Fitting a nanobody to an arginine-rich face of RlpA

The target, the endolytic peptidoglycan transglycosylase RlpA from Pseudomonadota, poses a problem of mixed chemistry. Arginines and acidic residues surround a small hydrophobic patch on its strands, so a binder must cover greasy side chains while accommodating the charges beside them. All structures and binding effects here are computational judgments of a modelled interface, not measurements.

Target sequence: MIVRAITVACVAFWLASAKGDAAGSCQRGVASFYGRWHHGKRTASGAPFDMNASTAASIRLPLGTMVLVTNLANGRSEVVRINDRGPYVRGRIIDLSQGTARRLGFEQAGLATVTVCVIRKAAAER

Starting nanobody: QVQLVESGGGLVQVGGSLRLSCVVSGSEFELATIGWYRQAPGKRREMVADIRFLDNTDYAGSVKGRFTISRDNAKKTSYLQMNNVKPEDTGVYYCRLILFSSYWGQGTQVTVSS

In silico complex, binder last:
């Protein structure tokens, strides 16, 4: 009966590229999206979720981080801001707004393989 | 307090050209997606073109090859160059800024006459 833990904190991974070195750091993985069931509800950043805006949820990236998301199937890309937490599903690295998924061309498919590259860090460690 | 102001609309003869402008204030313009949409009488508003970060563009099939979207980040302005216009291009043209929120302009009328 061991384990427990927790939440540790993935923070470690994301530490640190404090000096613009984080610009261009990228992760590849699966994206999904969320939309009308969440529209208008408060995000982890405190702002209401706008399903039409360029925003996303991430477990690891700090709130306020700006990333370039590229759909590898079609090369479309969009800048989004991390304003929420999740997804809590194994194998998914980011949940985009439904509007972002539509503009990236995967709304009907529901999922896409993307790259997520940090282009601006969040304003301070929080 | 993001504001978008479209201009450049008016009458244009079939086959002619017109350039629309959208000036944006109050946002990080160069990171945003800027879209042009139009609404013809009795129809739903439809996308015409957009330009995204690093100037990647998309066009509706009905305007591809005739319209060109561009932007000038220093002037915080997007342009829609409309060439070889057709009667079905008549409508109110709206500029849209999409970033961490989504904003619309008030629209500018384009009327294509024979």
């Amino acid at each position: 009966m061991i384990v427990r833990a927790i939440t540790v904190a993935c923070v470690a991974f994301w530490l640190a590229s404090a000096k613009g070195d984080a610009a261009g750091s990228c992760q590849r993985g699966v994206a999904s999206f969320y939309g009308r069931w969440h529209h208008g509800k408060r995000t982890a950043s405190g702002a209401p979720f706008d399903m039409n805006a360029s925003t996303a949820a991430s477990i690891r990236l700090p709130l306020g981080t700006m990333v370039l998301v590229t759909n590898l199937a079609n090369g479309r890309s969009e800048v989004v801001r991390i304003n929420d937490r999740g997804p809590y599903v194994r194998g998914r690295i980011i949940d985009l707004s439904q509007g972002t998924a539509r503009r990236l061309g995967f709304e009907q498919a529901g999922l896409a393989t993307v790259t997520v590259c940090v282009i601006r860090k969040a304003a301070a460690e929080r | 307090q993001v504001q978008l102001v479209e201009s450049g609309g008016g009458l244009v003869q079939v086959g002619g050209s017109l350039r629309l402008s959208c000036v944006v204030s109050g946002s990080e313009f160069e990171l945003a997606t800027i879209g042009w949409y139009r609404q013809a009488p009795g129809k739903r508003r439809e996308m015409v073109a957009d330009i995204r970060f690093l100037d990647n563009t998309d066009y509706a099939g009905s305007v591809k090859g005739r319209f060109t979207i561009s932007r000038d980040n220093a002037k915080k302005t997007s342009y829609l160059q409309m060439n070889n216009v057709k009667p079905e291009d008549t409508g109110v043209y709206y500029c849209r800024l999409i970033l961490f929120s989504s904003y619309w302009g008030q629209g500018t009328q384009v009327t294509v006459s024979s």

Numbering runs sequentially along each chain, without an antibody scheme. Substitutions are always in the binder, and each variant is built on the running best and compared with it.

The first variant combines F53L, I98V, F100Y and S101M. In the starting binder, F53 rests on target L68 and V79, I98 on target A53 and R103, and F100 on target M66 and R81, while S101 grazes target D50 and A53. The set is predicted to be strongly deleterious. The model cannot place it reliably, and no single substitution can be blamed.

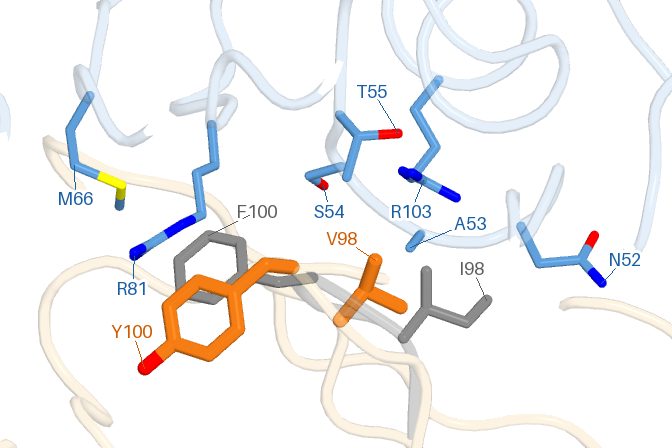
F100Y and I98V near target A53, M66, R81 and R103, with old side chains in gray, new ones in orange and target residues in blue. Only one of the repeated predictions is pictured each time, with dashes for its possible hydrogen bonds; a bond that most other predictions lack is treated as absent in the text.

Next come F53V and L54K in CDR2. F53 covers target L68 and V79, whereas L54 has no lasting contact. The variant comes out ahead in the prediction and becomes the running best. V53 settles against target S77, K54 brushes target L68 and S77, and binder F100 now reaches target V79. A smaller side chain may let the loops reseat, and lysine may suit an exposed position, but the two effects cannot be separated.

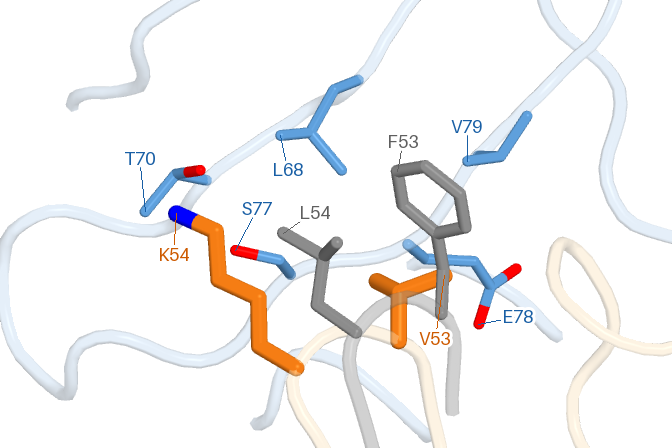
F53V and L54K beside target L68, S77 and V79.

I98E and S101D put two acids into CDR3, where I98 leans on target A53 and R103 and S101 just reaches target A53. The pair falls far behind in the prediction. No dependable pose emerges. Burying a charge in place of isoleucine could be costly in this arrangement, though that is only an inference.

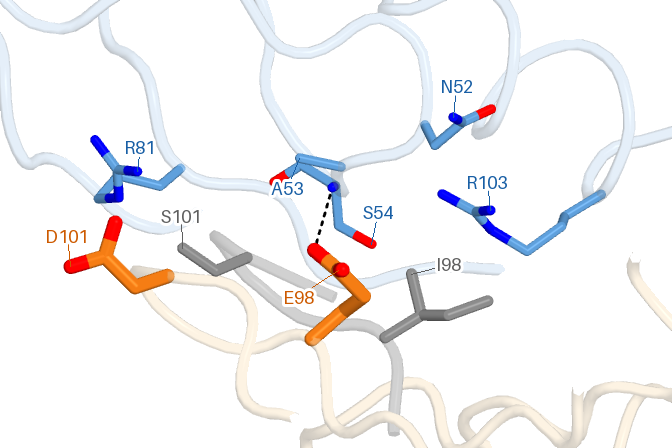
I98E and S101D near target A53, S54, R81 and R103.

The following variant carries V53Y, D58W, F100Y and S101D. V53 touches target S77, D58 forms a salt bridge with target R76, F100 lies across target M66, V79, V80 and R81, and S101 skims target A53. The combination is predicted to be highly deleterious. Its placement is uncertain, so added bulk and the removal of an ion pair remain suspects only.

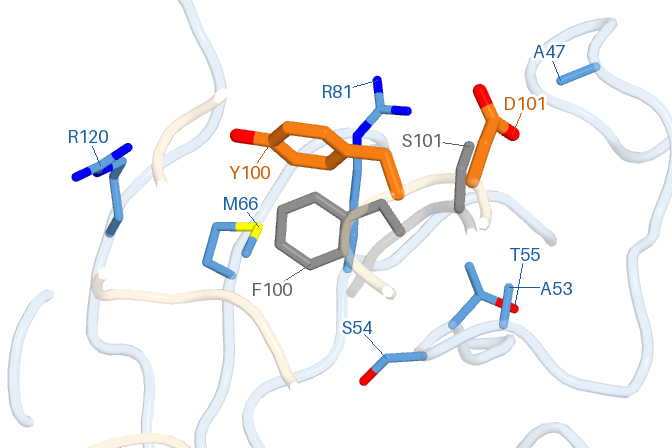
F100Y and S101D near target A53, M66 and R81.

R52S, N56H, L99A and F100I alter both CDR2 and CDR3. R52 sits near the like charge of target R76, N56 lightly meets target G75 to S77, L99 hydrogen bonds through its backbone to target S54, and F100 covers target M66 and its neighbors. This variant also comes out far behind in the prediction. With no trustworthy complex, any relief from removing the arginine cannot be told apart from the cost of the other changes.

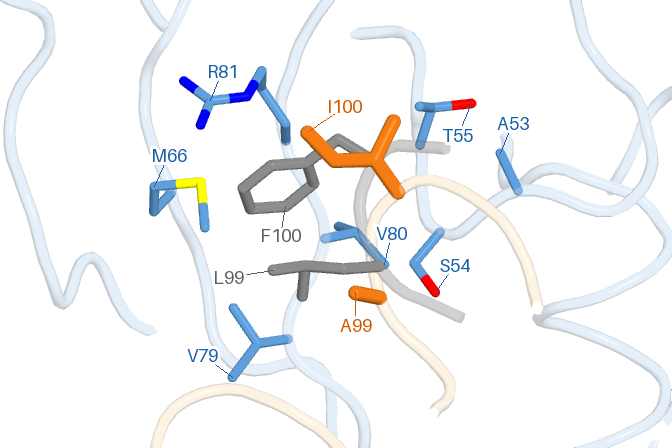
F100I and L99A near target S54, M66, V79 and R81.

R52T and D58S replace two binder residues facing target R76, the first a like charge and the second its salt-bridge partner. They are predicted to be beneficial, and both enter the running best. T52 hydrogen bonds to the backbone of target S77 and rests against target E78, while S58 makes only light contacts. Binder T33 gains a hydrogen bond to target E78, and binder D50 pairs with target R102 and lies against R103, although V53 and F100 give up some packing. Removing a long cation probably lets CDR2 approach the target's helix, which would repay the lost salt bridge.

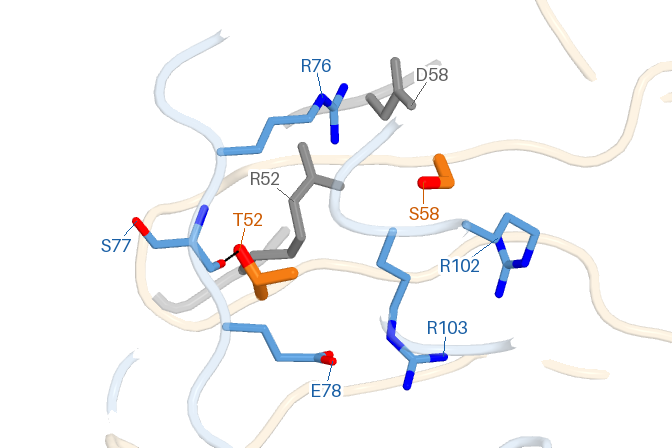
R52T and D58S among target R76, S77, E78, R102 and R103.

In CDR3, R96Y and L99N replace an arginine paired with target D50 and a leucine now lying on target M66 and V79. The prediction puts the variant far behind. Y96 finds no stable partner, N99 makes backbone hydrogen bonds with target S54, and binder D50 loses target R102 and R103. Those hydrogen bonds seem poor compensation for an ion pair and hydrophobic cover.

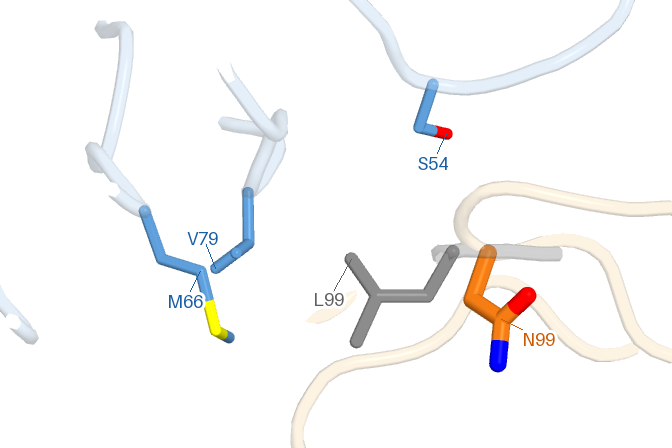
L99N beside target S54, M66 and V79.

E28D, D50E, T52I and F100I come next. Binder E28 and D50 form salt bridges with target R120 and R102 respectively, T52 engages target S77 and E78, and F100 rests on target R81. The set is predicted to be severely deleterious and yields no reliable pose. Both acids keep their charge but change their reach, which may matter, as may the other substitutions.

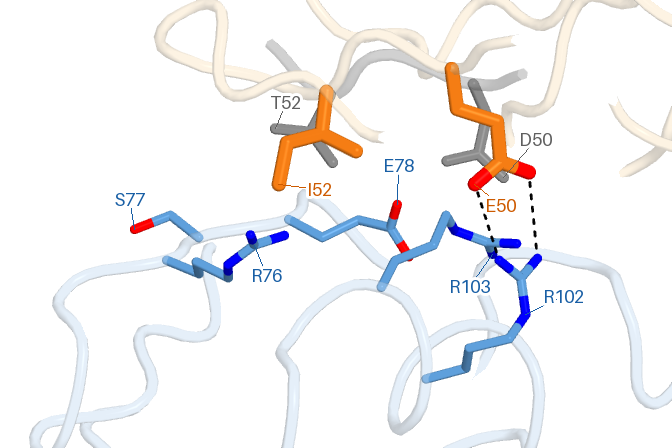
T52I and D50E near target S77, E78, R102 and R103.

L31F and T52K enlarge two side chains. L31 grazes target M66, V79, I119 and R120, and T52 holds its hydrogen bond to target S77. The variant finishes far behind in the prediction. F31 does nestle against target M66, V79 and I119, but K52 lies along target R103, binder T33 loses target E78, and binder D50 loses the helix arginines. Extra hydrophobic contact apparently cannot make up for the disturbed polar network.

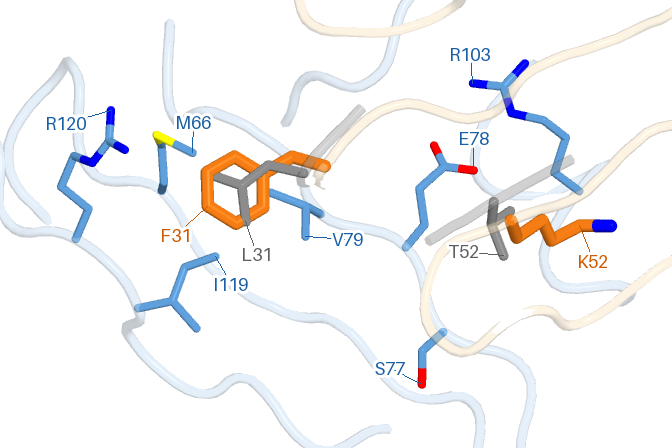
L31F and T52K with target M66, V79, E78, R103 and I119.

D50Y and F100Y replace the binder aspartate that engages target R102 and R103 and the phenylalanine on target R81. The predicted effect is deleterious. Y50 still touches target R103 and Y100 contacts target M66 and R81, but the salt bridge to R102 is gone, as is the one from binder R96 to target D50. These lost ion pairs are the likely cost.

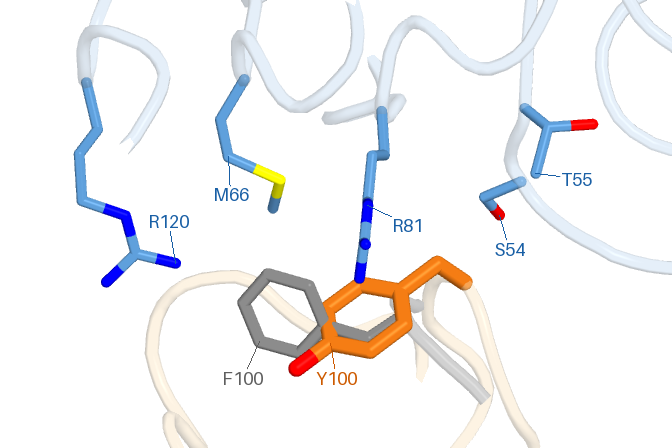
F100Y near target M66 and R81.

E28S and T52Y remove the partner of target R120 and the threonine at target S77 and E78. Together they are predicted to be strongly deleterious. S28 makes no lasting contact, Y52 leans on and hydrogen bonds to target R76, and binder D50 again loses the helix. Binder R96 also ends up near the like charge of target R103, which suggests that the nanobody has shifted into a poorer electrostatic fit.

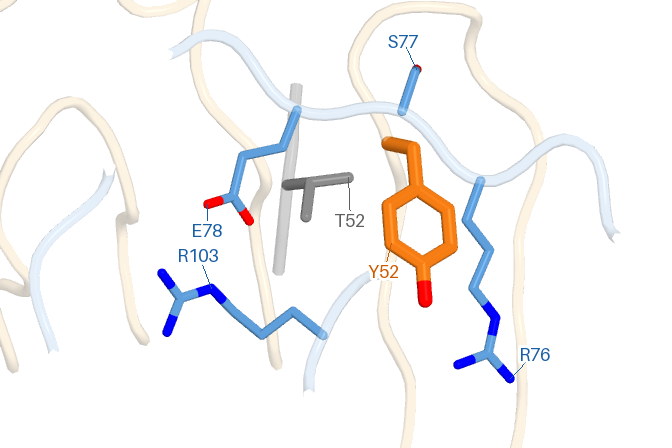
T52Y near target R76, S77, E78 and R103.

T52R and K54L restore two starting residues where T52 meets target S77 and E78 and K54 rests on target S77. The variant comes out behind in the prediction. R52 again crowds target R76, L54 makes only faint contact, and the links from binder T33 and D50 disappear. Lysine, tyrosine and arginine at binder position 52 have each accompanied loss of the salt bridge to target R102, so size is a plausible common cause.

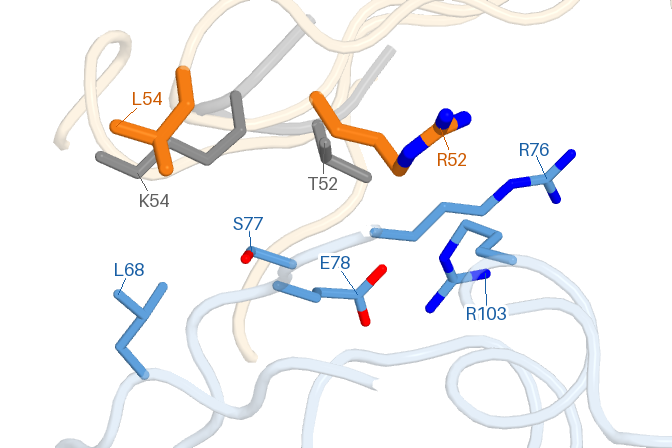
T52R and K54L near target R76, S77, E78 and R103.

Another variant joins N56S, T57L, S58K and F100Y. N56 contacts target R76 and the S77 backbone, T57 hydrogen bonds through its backbone to target R76, S58 lies lightly by target R76, R102 and R103, and F100 touches target R81. The prediction is strongly deleterious, with no credible pose. A lysine amid arginines could be repelled, but its effect is not isolated.

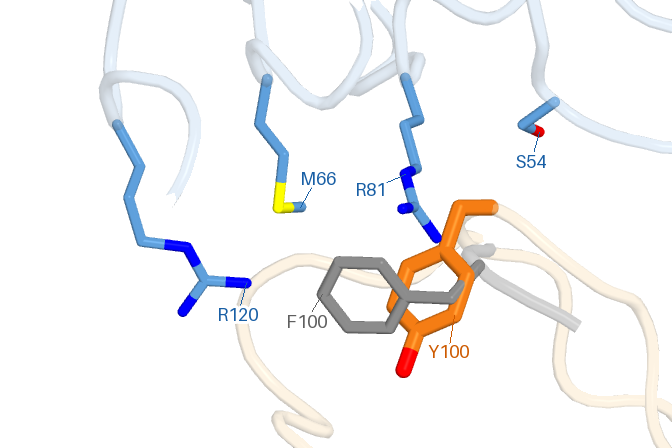
F100Y near target S54, M66 and R81.

I98E and S101D are then applied to the present running best, in which I98 touches target A53 and S101 has no regular partner. The pair is predicted to be beneficial and is carried forward. E98 forms a salt bridge with target R81 and a hydrogen bond to the target S54 backbone, while D101 brushes R81. Binder T33 and M47 gain packing at the target's helix, and F100 leaves target R81. The same pair fared badly before R52T and D58S, so the reseated CDR2 probably positions CDR3 where an acid can find a partner.

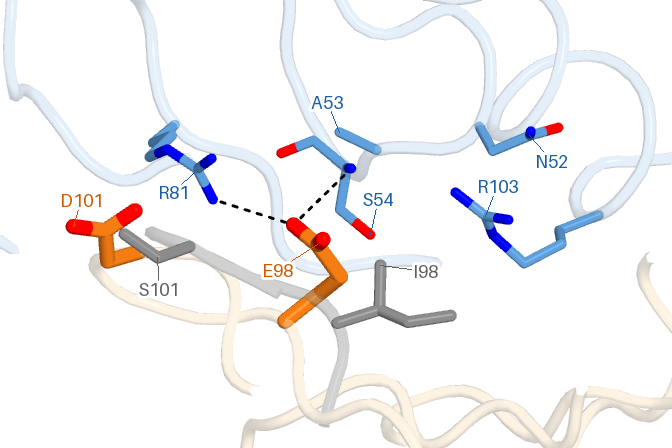
I98E and S101D beside target A53, S54 and R81.

N56D and S102N follow. N56 rests on target R76 and hydrogen bonds to the target S77 backbone, and S102 now hydrogen bonds to target R81. The variant lands far behind in the prediction, and its pose is unresolved. Aspartate lacks asparagine's side-chain hydrogen-bond donor, which might matter more than a negative charge near arginine.

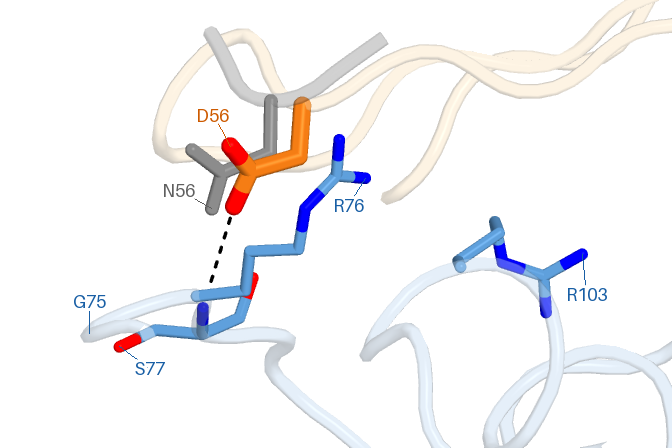
N56D near target G75, R76 and S77.

D50G and T52V change binder D50, now paired with both target R102 and R103, and T52, which touches target S77, E78 and R103. They are predicted to be highly deleterious. The model offers no firm placement. Valine keeps threonine's shape without its hydroxyl, but deleting the carboxylate looks the likelier cause.

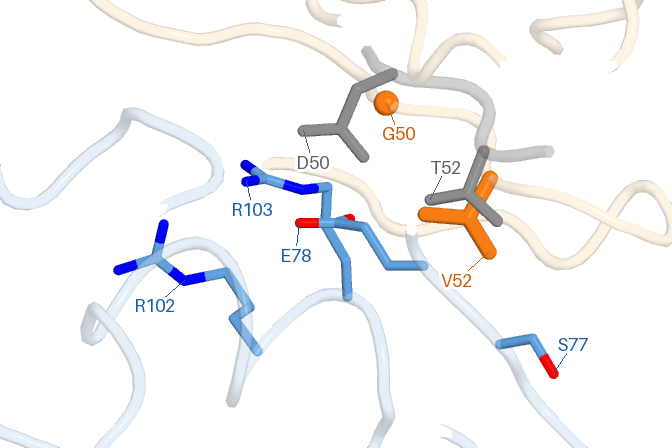
T52V and D50G near target S77, E78, R102 and R103.

A32S, V53F, F100L and S102N span all three loops. A32 has no steady contact, V53 lies along target S77 to V79, F100 meets target M66 and R120, and S102 hydrogen bonds to target R81. The variant comes out ahead in the prediction and becomes the running best. F53 covers target L68, E78 and V79, L100 only grazes target R81, and S32 and N102 have no lasting partners. Binder S58 gains a hydrogen bond to target R102 and L99 reaches target V80, while T52 loses its bond to target S77. Fuller cover of the strands may explain the gain, though no substitution can claim it alone. The tolerance of N102 here points tentatively to N56D as the earlier liability.

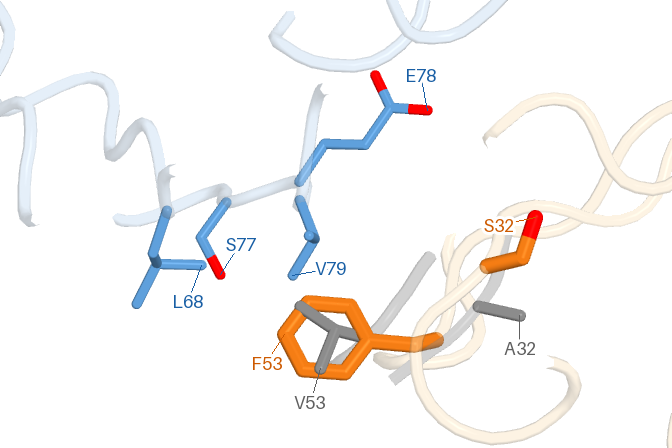
V53F and A32S with target L68, S77, E78 and V79.

This variant is the overall best, with a confidently modelled interface and a prediction far ahead of the start. It carries A32S, R52T, L54K, D58S, I98E, F100L, S101D and S102N, with phenylalanine restored at position 53.

Final nanobody: QVQLVESGGGLVQVGGSLRLSCVVSGSEFELSTIGWYRQAPGKRREMVADITFKDNTSYAGSVKGRFTISRDNAKKTSYLQMNNVKPEDTGVYYCRLELLDNYWGQGTQVTVSS

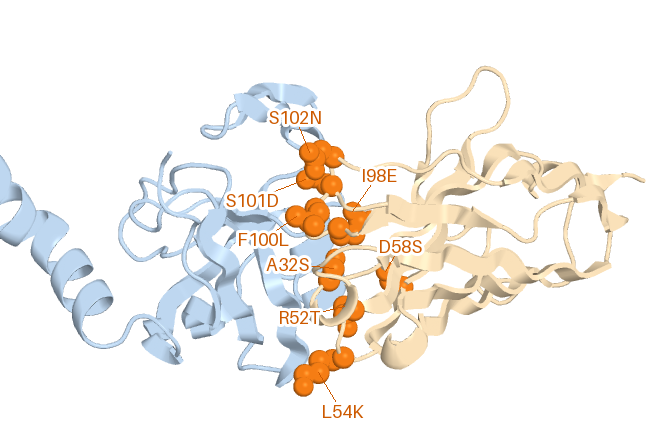
The whole final complex, with the target pale blue, the binder pale orange and side chains that differ from the start as orange spheres.

The predictions favor a binder that meets this target's charges with well-placed partners: E28 for target R120, D50 for target R102 and R103, and R96 for target D50. Acids at binder positions 98 and 101 suit the region around target S54 and R81, but were favored only after CDR2 changed. In the final model D101 holds the salt bridge to R81, despite lying near target D50. Hydrophobic binder residues L31, F53 and L99 cover the patch of target M66, L68 and V79. Small polar side chains suit binder positions 33, 52 and 58, and asparagine fits position 56 beside target R76.

The predictions disfavor large or positive side chains at binder position 52, loss of the aspartate at 50, and trading ion pairs for aromatic bulk. Every variant with F100Y also fell behind, though it was never tried alone. Since most verdicts concern several substitutions at once, these preferences are best rechecked whenever a neighboring loop changes.